Side-chain changes in a nanobody against a Pseudoalteromonas DUF3019 protein

A surface that mixes charged and oily groups poses a chemical problem: a binder must cover the nonpolar parts while making up for the water it strips from the polar ones. The site considered here, on a DUF3019 domain-containing protein from Pseudoalteromonas, is such a surface. It is built mostly of strands, with acidic side chains and a lysine among aromatic and aliphatic ones.

Target sequence: MNKYKYILMLLPLTAFAEPSELPFTLQPDQCVALEQGQSCFIDIKVKWQTKTKGDYCLFVDEVKTQCWQATKIGLWENELEMKTDVAFSLKDSKHQMIYSGKVQYAWIYKKRKNKAVRWRMF

Starting nanobody (VHH) sequence: QLQLVESGGGLVQPGGSLRLSCEASGFTFALNRMGWYRQAPGKQRELVAFISRVGNIKYADSVKGRFTISRDNAKNTVYLQMNSLRPEDTAIYYCAKFRSRPTTYDESNVDYWGKGTPVTVSS

The predicted pose of the binder on its target:
Amino acid sequence: MNKYKYILMLLPLTAFAEPSELPFTLQPDQCVALEQGQSCFIDIKVKWQTKTKGDYCLFVDEVKTQCWQATKIGLWENELEMKTDVAFSLKDSKHQMIYSGKVQYAWIYKKRKNKAVRWRMF
Amino acid sequence: QLQLVESGGGLVQPGGSLRLSCEASGFTFALNRMGWYRQAPGKQRELVAFISRVGNIKYADSVKGRFTISRDNAKNTVYLQMNSLRPEDTAIYYCAKFRSRPTTYDESNVDYWGKGTPVTVSS
Repeated sequence: MNKYKYILMLLPLTAFAEPSELPFTLQPDQCVALEQGQSCFIDIKVKWQTKTKGDYCLFVDEVKTQCWQATKIGLWENELEMKTDVAFSLKDSKHQMIYSGKVQYAWIYKKRKNKAVRWRMF
Repeated sequence: QLQLVESGGGLVQPGGSLRLSCEASGFTFALNRMGWYRQAPGKQRELVAFISRVGNIKYADSVKGRFTISRDNAKNTVYLQMNSLRPEDTAIYYCAKFRSRPTTYDESNVDYWGKGTPVTVSS
């Protein structure tokens, strides 16, 4: 059913993609590992927009990662390896936090101390 | 421009210690997997140590217990502390930046190599 919505019959590509309805989005906003403590990987897409044109920088776990000059919209994409929640923030040229969010780390199975004993039994 | 600058190599006696540093620029260091390789004359380049963004570490069997990899994301630097050095550790040591994927430690997944720093362990 979703493949018919990709036909683009309703949205001719004469303009850029629609701006995000939200001013700051993280897609995806979670990464689920099979077992607690295992690395989890996502292809993260961060979109942001502000009301005021300016200089802005994206921070990932407080590390300055990408900056934009003289703009009010931005997109950043990258692979992200996680074993805990990862915080994202957009800050202006005065280092004021404009937006914040996080990608949640989750797991299906809790890490067990006696996992080595179970391996030996099988 | 992407750059990996190794330092700390040199001549040392057996049983001695050296600390290698690799300062990175031109990419977001904190998001990348890093490693150390070495190549002795006439041999294939081999993985020495690997560290992921989240601190997962792997060592070659030949260096386990003697070498320690670490990283400082604030300084964009990866380190290799080499203790109890042996003559067979003599090689050129290379800093390596890995591709985002795949996550294996295979040399084919190294995206960029430093120029290398020579280490000689000799009495």

All structures and shifts in binding described here come from computation, not experiment. Residues are numbered sequentially along each chain, not by an antibody scheme. Each variant is made from, and compared with, the template, meaning the best design so far.

What follows from changing S to V at position 100 in the binder's CDR3, where the serine rests against target E79?

Prediction: The variant ranks about level with the template, which is kept. V100 touches target F41 as well as E79, and binder L31 gains contact with target N78, but binder S52 loses its hydrogen bond to target E81. The gains and the loss may offset each other.

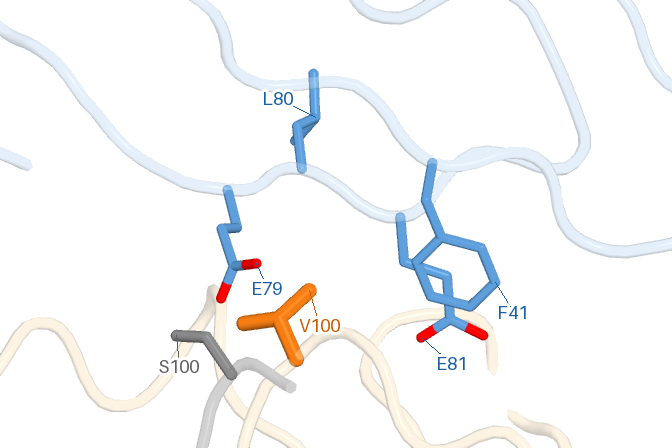
S to V at position 100 near target F41, E79, L80 and E81, with the old side chain gray, the new one orange and target residues blue. The close-ups each come from a single predicted structure, whose polar contacts are dashed; a bond that most other predictions lack is treated as absent in the text.

Binder R101, in CDR3, lies against target E79 and forms a salt bridge with it. How does R to I at position 101 fare?

Prediction: Predicted binding is far weaker, and arginine stays. The variant has no reliable placement on the target, so its contacts cannot be read. A short, branched hydrocarbon probably lacks the reach or the charge that suits this acidic stretch.

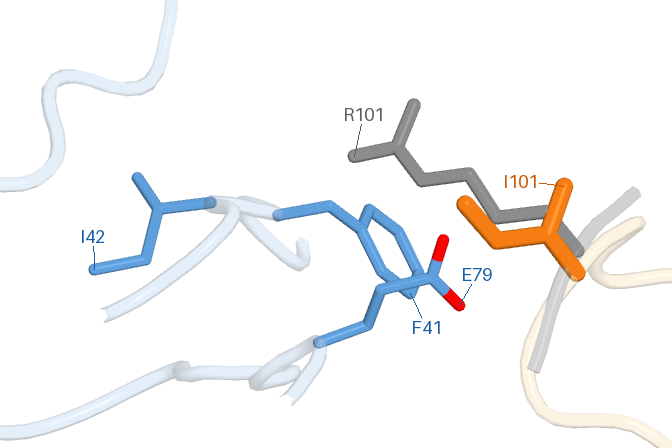
R to I at position 101, with target F41, I42 and E79.

Further along CDR3, binder T103 touches the ring of target F41. What is the effect of T to Y at position 103?

Prediction: Predicted affinity is essentially unchanged, and the template keeps threonine. Y103 also contacts F41 and finds no new partner, which suggests that a larger, aromatic side chain is tolerated here but adds little.

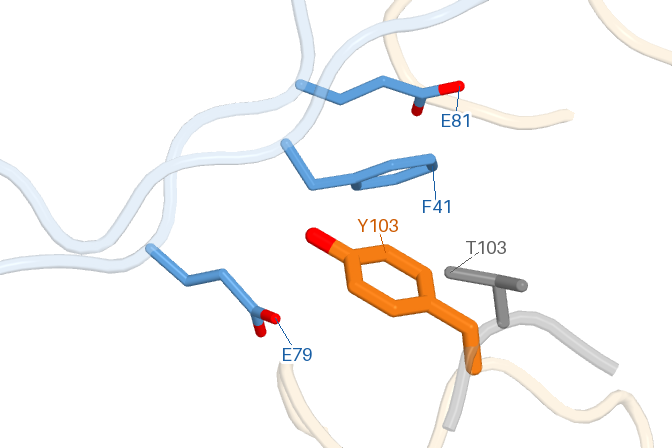
T to Y at position 103, with target F41, E79 and E81.

In CDR2, binder R53 forms a salt bridge with target D61 and sits against target E81, sharing backbone-mediated hydrogen bonds with it. What happens with R to L at position 53?

Prediction: The variant ranks far lower and is set aside. No bound arrangement is modelled with confidence. Leucine keeps some of arginine's hydrocarbon bulk but has no charged, hydrogen-bonding tip, a likely handicap beside acidic residues.

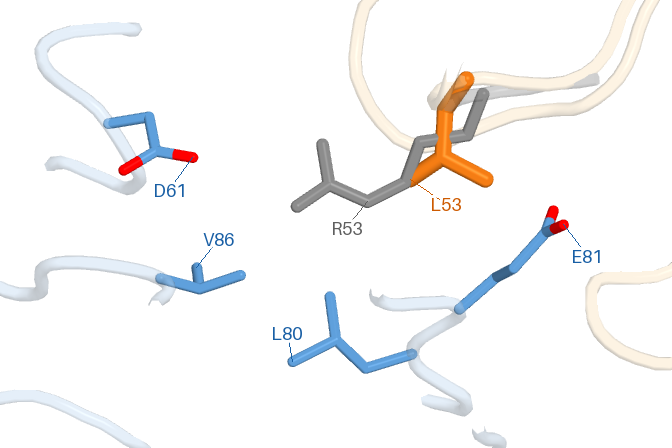
R to L at position 53, with target D61, L80, E81 and V86.

Its CDR2 neighbor, binder S52, hydrogen-bonds to target E81. What does S to R at position 52 do?

Prediction: The change is predicted to weaken binding greatly, so serine remains. The geometry of the complex becomes uncertain. Although arginine could pair with a glutamate in principle, it may be much too long for a spot where serine already reaches its partner.

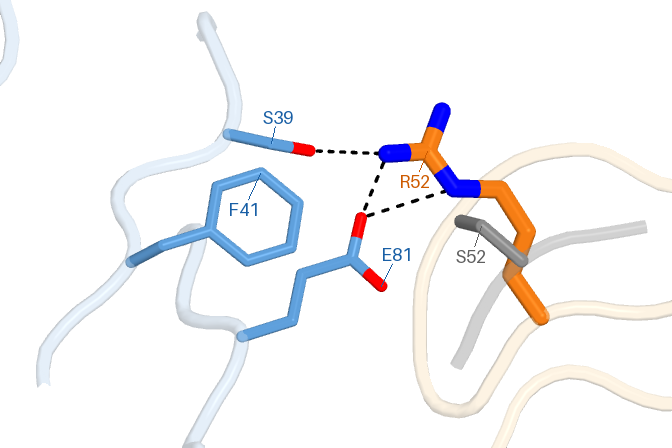
S to R at position 52, with target S39, F41 and E81.

Binder R33, in CDR1, only grazes target E81. How does R to S at position 33 compare with the template?

Prediction: Predicted affinity is higher, and this variant becomes the template. S33 makes no lasting contact with the target, while binder P102 now meets target F41. Removing a bulky, little-used side chain may let the neighboring loops settle better, which would make the benefit indirect.

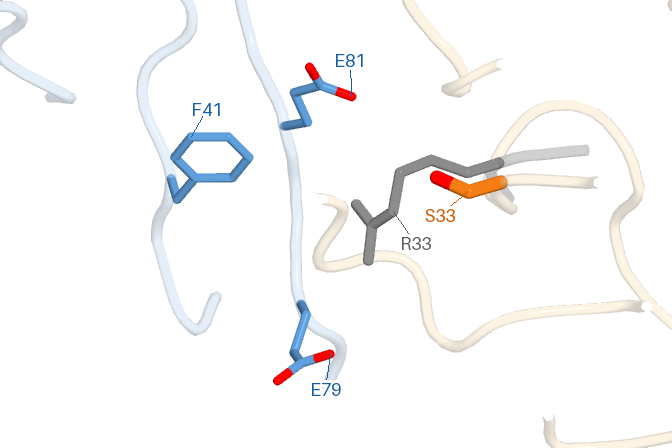
R to S at position 33, with target F41, E79 and E81.

With S33 in place, binder S52 still hydrogen-bonds to target E81. What comes of S to Y at position 52?

Prediction: This variant is expected to be a much weaker binder and is dropped. The model gives it no dependable position on the target. Tyrosine retains a hydroxyl but carries it at the far end of a large ring, for which there is probably no room.

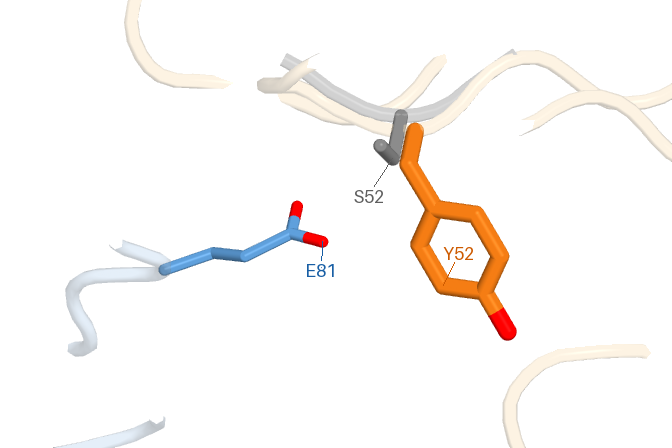
S to Y at position 52, overlaid on the template's pose, with target E81.

In the current template, binder R53 lies against target E81 and hydrogen-bonds to its backbone. Where does R to S at position 53 rank?

Prediction: It ranks far lower, with no trustworthy bound structure, and arginine is retained. A small polar residue fails to replace arginine just as the nonpolar leucine does, suggesting that the position needs length, positive charge or both.

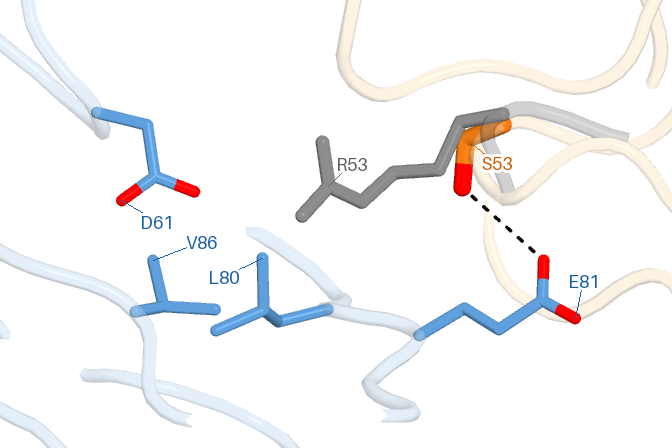
R to S at position 53, with target D61, L80, E81 and V86.

Binder L31, in CDR1, nestles against target V60 and W76. What is the outcome of L to W at position 31?

Prediction: Predicted affinity is much lower, so leucine stays. How this variant would dock is unresolved. Both residues are hydrophobic, so the likely trouble is shape: a broad, rigid indole may not fit the patch that leucine covers.

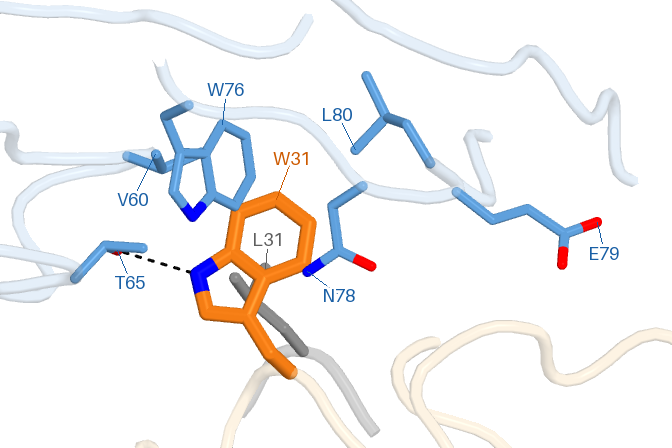
L to W at position 31, with target residues including V60, T65 and W76.

Back in CDR2, the serine at binder position 52 has its hydrogen bond to target E81. How does S to T at position 52 turn out?

Prediction: Predicted binding is far weaker, and the template stands. No convincing pose emerges, even though threonine keeps the hydroxyl and adds just a methyl group. Arginine, tyrosine and threonine are all larger than serine, so a tight space is the simplest inference.

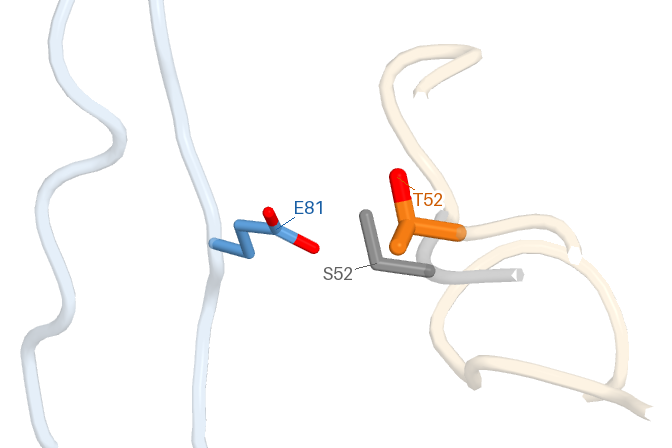
S to T at position 52, with target E81.

Binder V54, also in CDR2, lies across target E81, M82 and K83. What results from V to N at position 54?

Prediction: The change is predicted to weaken binding sharply and is not kept. The variant cannot be placed with any certainty. Asparagine is similar in size but polar, and it may pay to shed water where valine simply fits against the nonpolar parts of these residues.

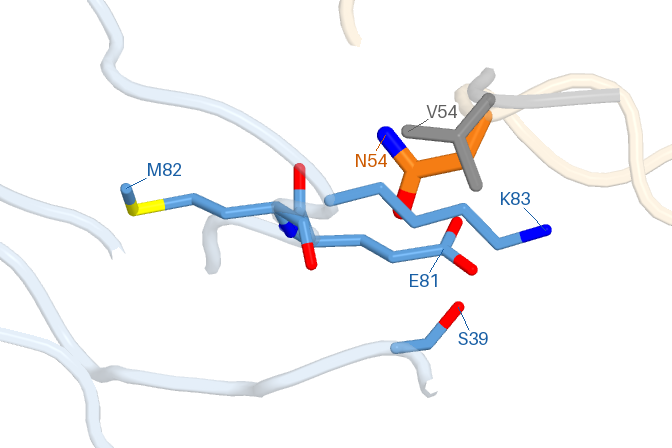
V to N at position 54, overlaid on the template's pose, with target S39, E81, M82 and K83.

Starting from the same valine, in contact with target E81, M82 and K83, what does V to Y at position 54 bring?

Prediction: The variant ranks lower, and valine remains. Y54 touches the same residues and hydrogen-bonds to the E81 backbone. Binder S100 gains a backbone hydrogen bond to target E79, but binder S52 loses its bond to E81. The ring may preserve packing better than asparagine does while still nudging CDR2 out of place.

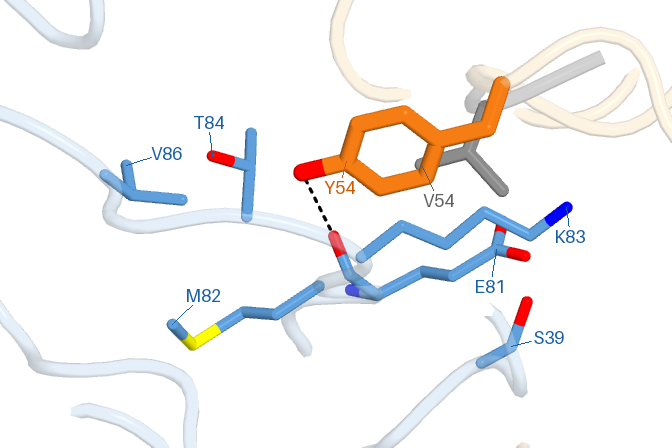
V to Y at position 54, with target residues including E81, M82 and K83.

Binder N56, in CDR2, hydrogen-bonds to target S39, E81 and K83. What is expected of N to E at position 56?

Prediction: Predicted affinity is lower, so asparagine is kept. E56 rests against K83 and forms a salt bridge with it, but the earlier hydrogen bonds are gone. The ion pair apparently cannot replace an amide that both donates and accepts, and the new charge may also be repelled by E81.

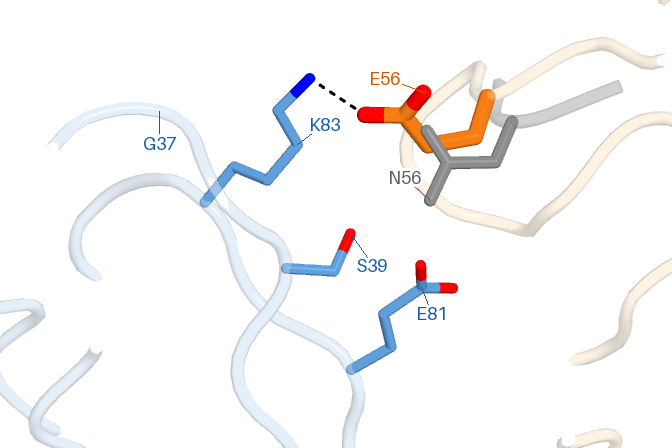
N to E at position 56, with target G37, S39, E81 and K83.

In the template carrying S33, binder S100 makes only glancing contact with target E79. How does S to V at position 100 fare in this setting?

Prediction: Predicted binding is stronger, and the variant becomes the template. V100 sits against target F41 and E79, while binder P102 gives up its contact with F41. Valine's methyl groups plausibly suit the aromatic ring and the glutamate's hydrocarbon stem. The same change makes the same contacts yet is neutral alongside binder R33, so its value seems to depend on position 33, perhaps because binder S52 keeps its hydrogen bond this time.

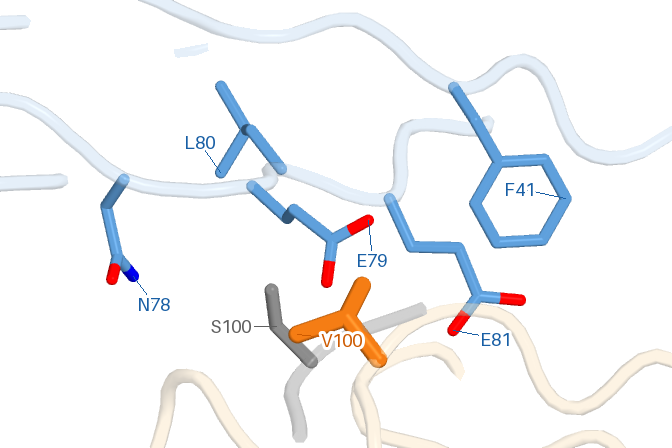
S to V at position 100, with target F41, N78, E79, L80 and E81.

Binder F98, in CDR3, has no persistent contact with the target. What follows from F to I at position 98?

Prediction: The change is predicted to strengthen binding greatly and is carried forward. I98 has no regular target partner either, and binder R101 loses its salt bridges to target D43 and E79, so the contacts do not explain the gain. One possibility is that isoleucine alters how CDR3 sits against the body of the nanobody.

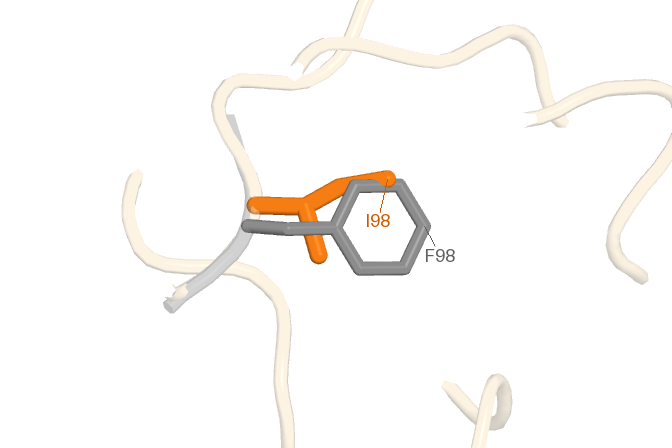
F to I at position 98, with no target residue near enough to be drawn.

The best design overall combines R to S at position 33, F to I at position 98 and S to V at position 100. It is expected to be a far stronger binder than the starting nanobody, and its interface is modelled with confidence.

Final sequence: QLQLVESGGGLVQPGGSLRLSCEASGFTFALNSMGWYRQAPGKQRELVAFISRVGNIKYADSVKGRFTISRDNAKNTVYLQMNSLRPEDTAIYYCAKIRVRPTTYDESNVDYWGKGTPVTVSS

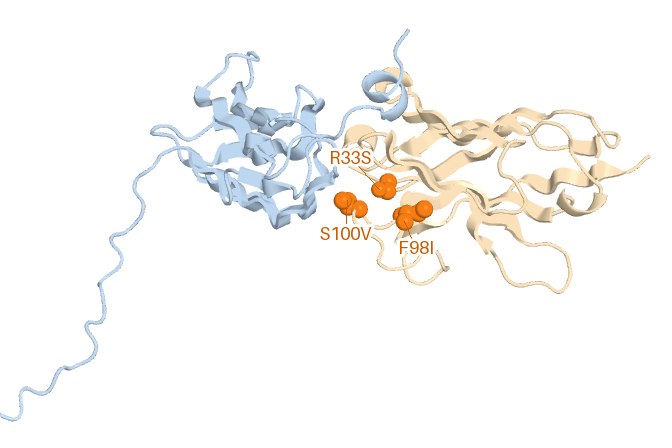
The whole final complex, with the target pale blue, the binder pale orange and the side chains that differ from the start as orange spheres.

For this target, the predictions favor an interface centered on CDR2, which engages the stretch from target E81 to K83. Binder position 52 calls for a small serine that hydrogen-bonds to E81, and position 53 for an arginine that reaches target D61 and the E81 backbone. A compact, nonpolar valine suits position 54, and a neutral asparagine at 56 links target S39, E81 and K83.

Around this center, the predictions favor modest hydrophobic side chains: binder L31 against target V60 and W76, and, with serine at 33, binder V100 against target F41 and E79. Arginine is preferred to isoleucine at binder position 101, though it ends up against F41 without its salt bridges, so charge may not be its whole contribution. Serine at binder position 33 and isoleucine at 98 are favored despite having no steady hold on the target.

The changes to avoid in the binder, by these predictions, are added bulk at 31, 52 or 54, a polar amide at 54, a negative charge at 56, and shorter, uncharged replacements for the arginines at 53 and 101.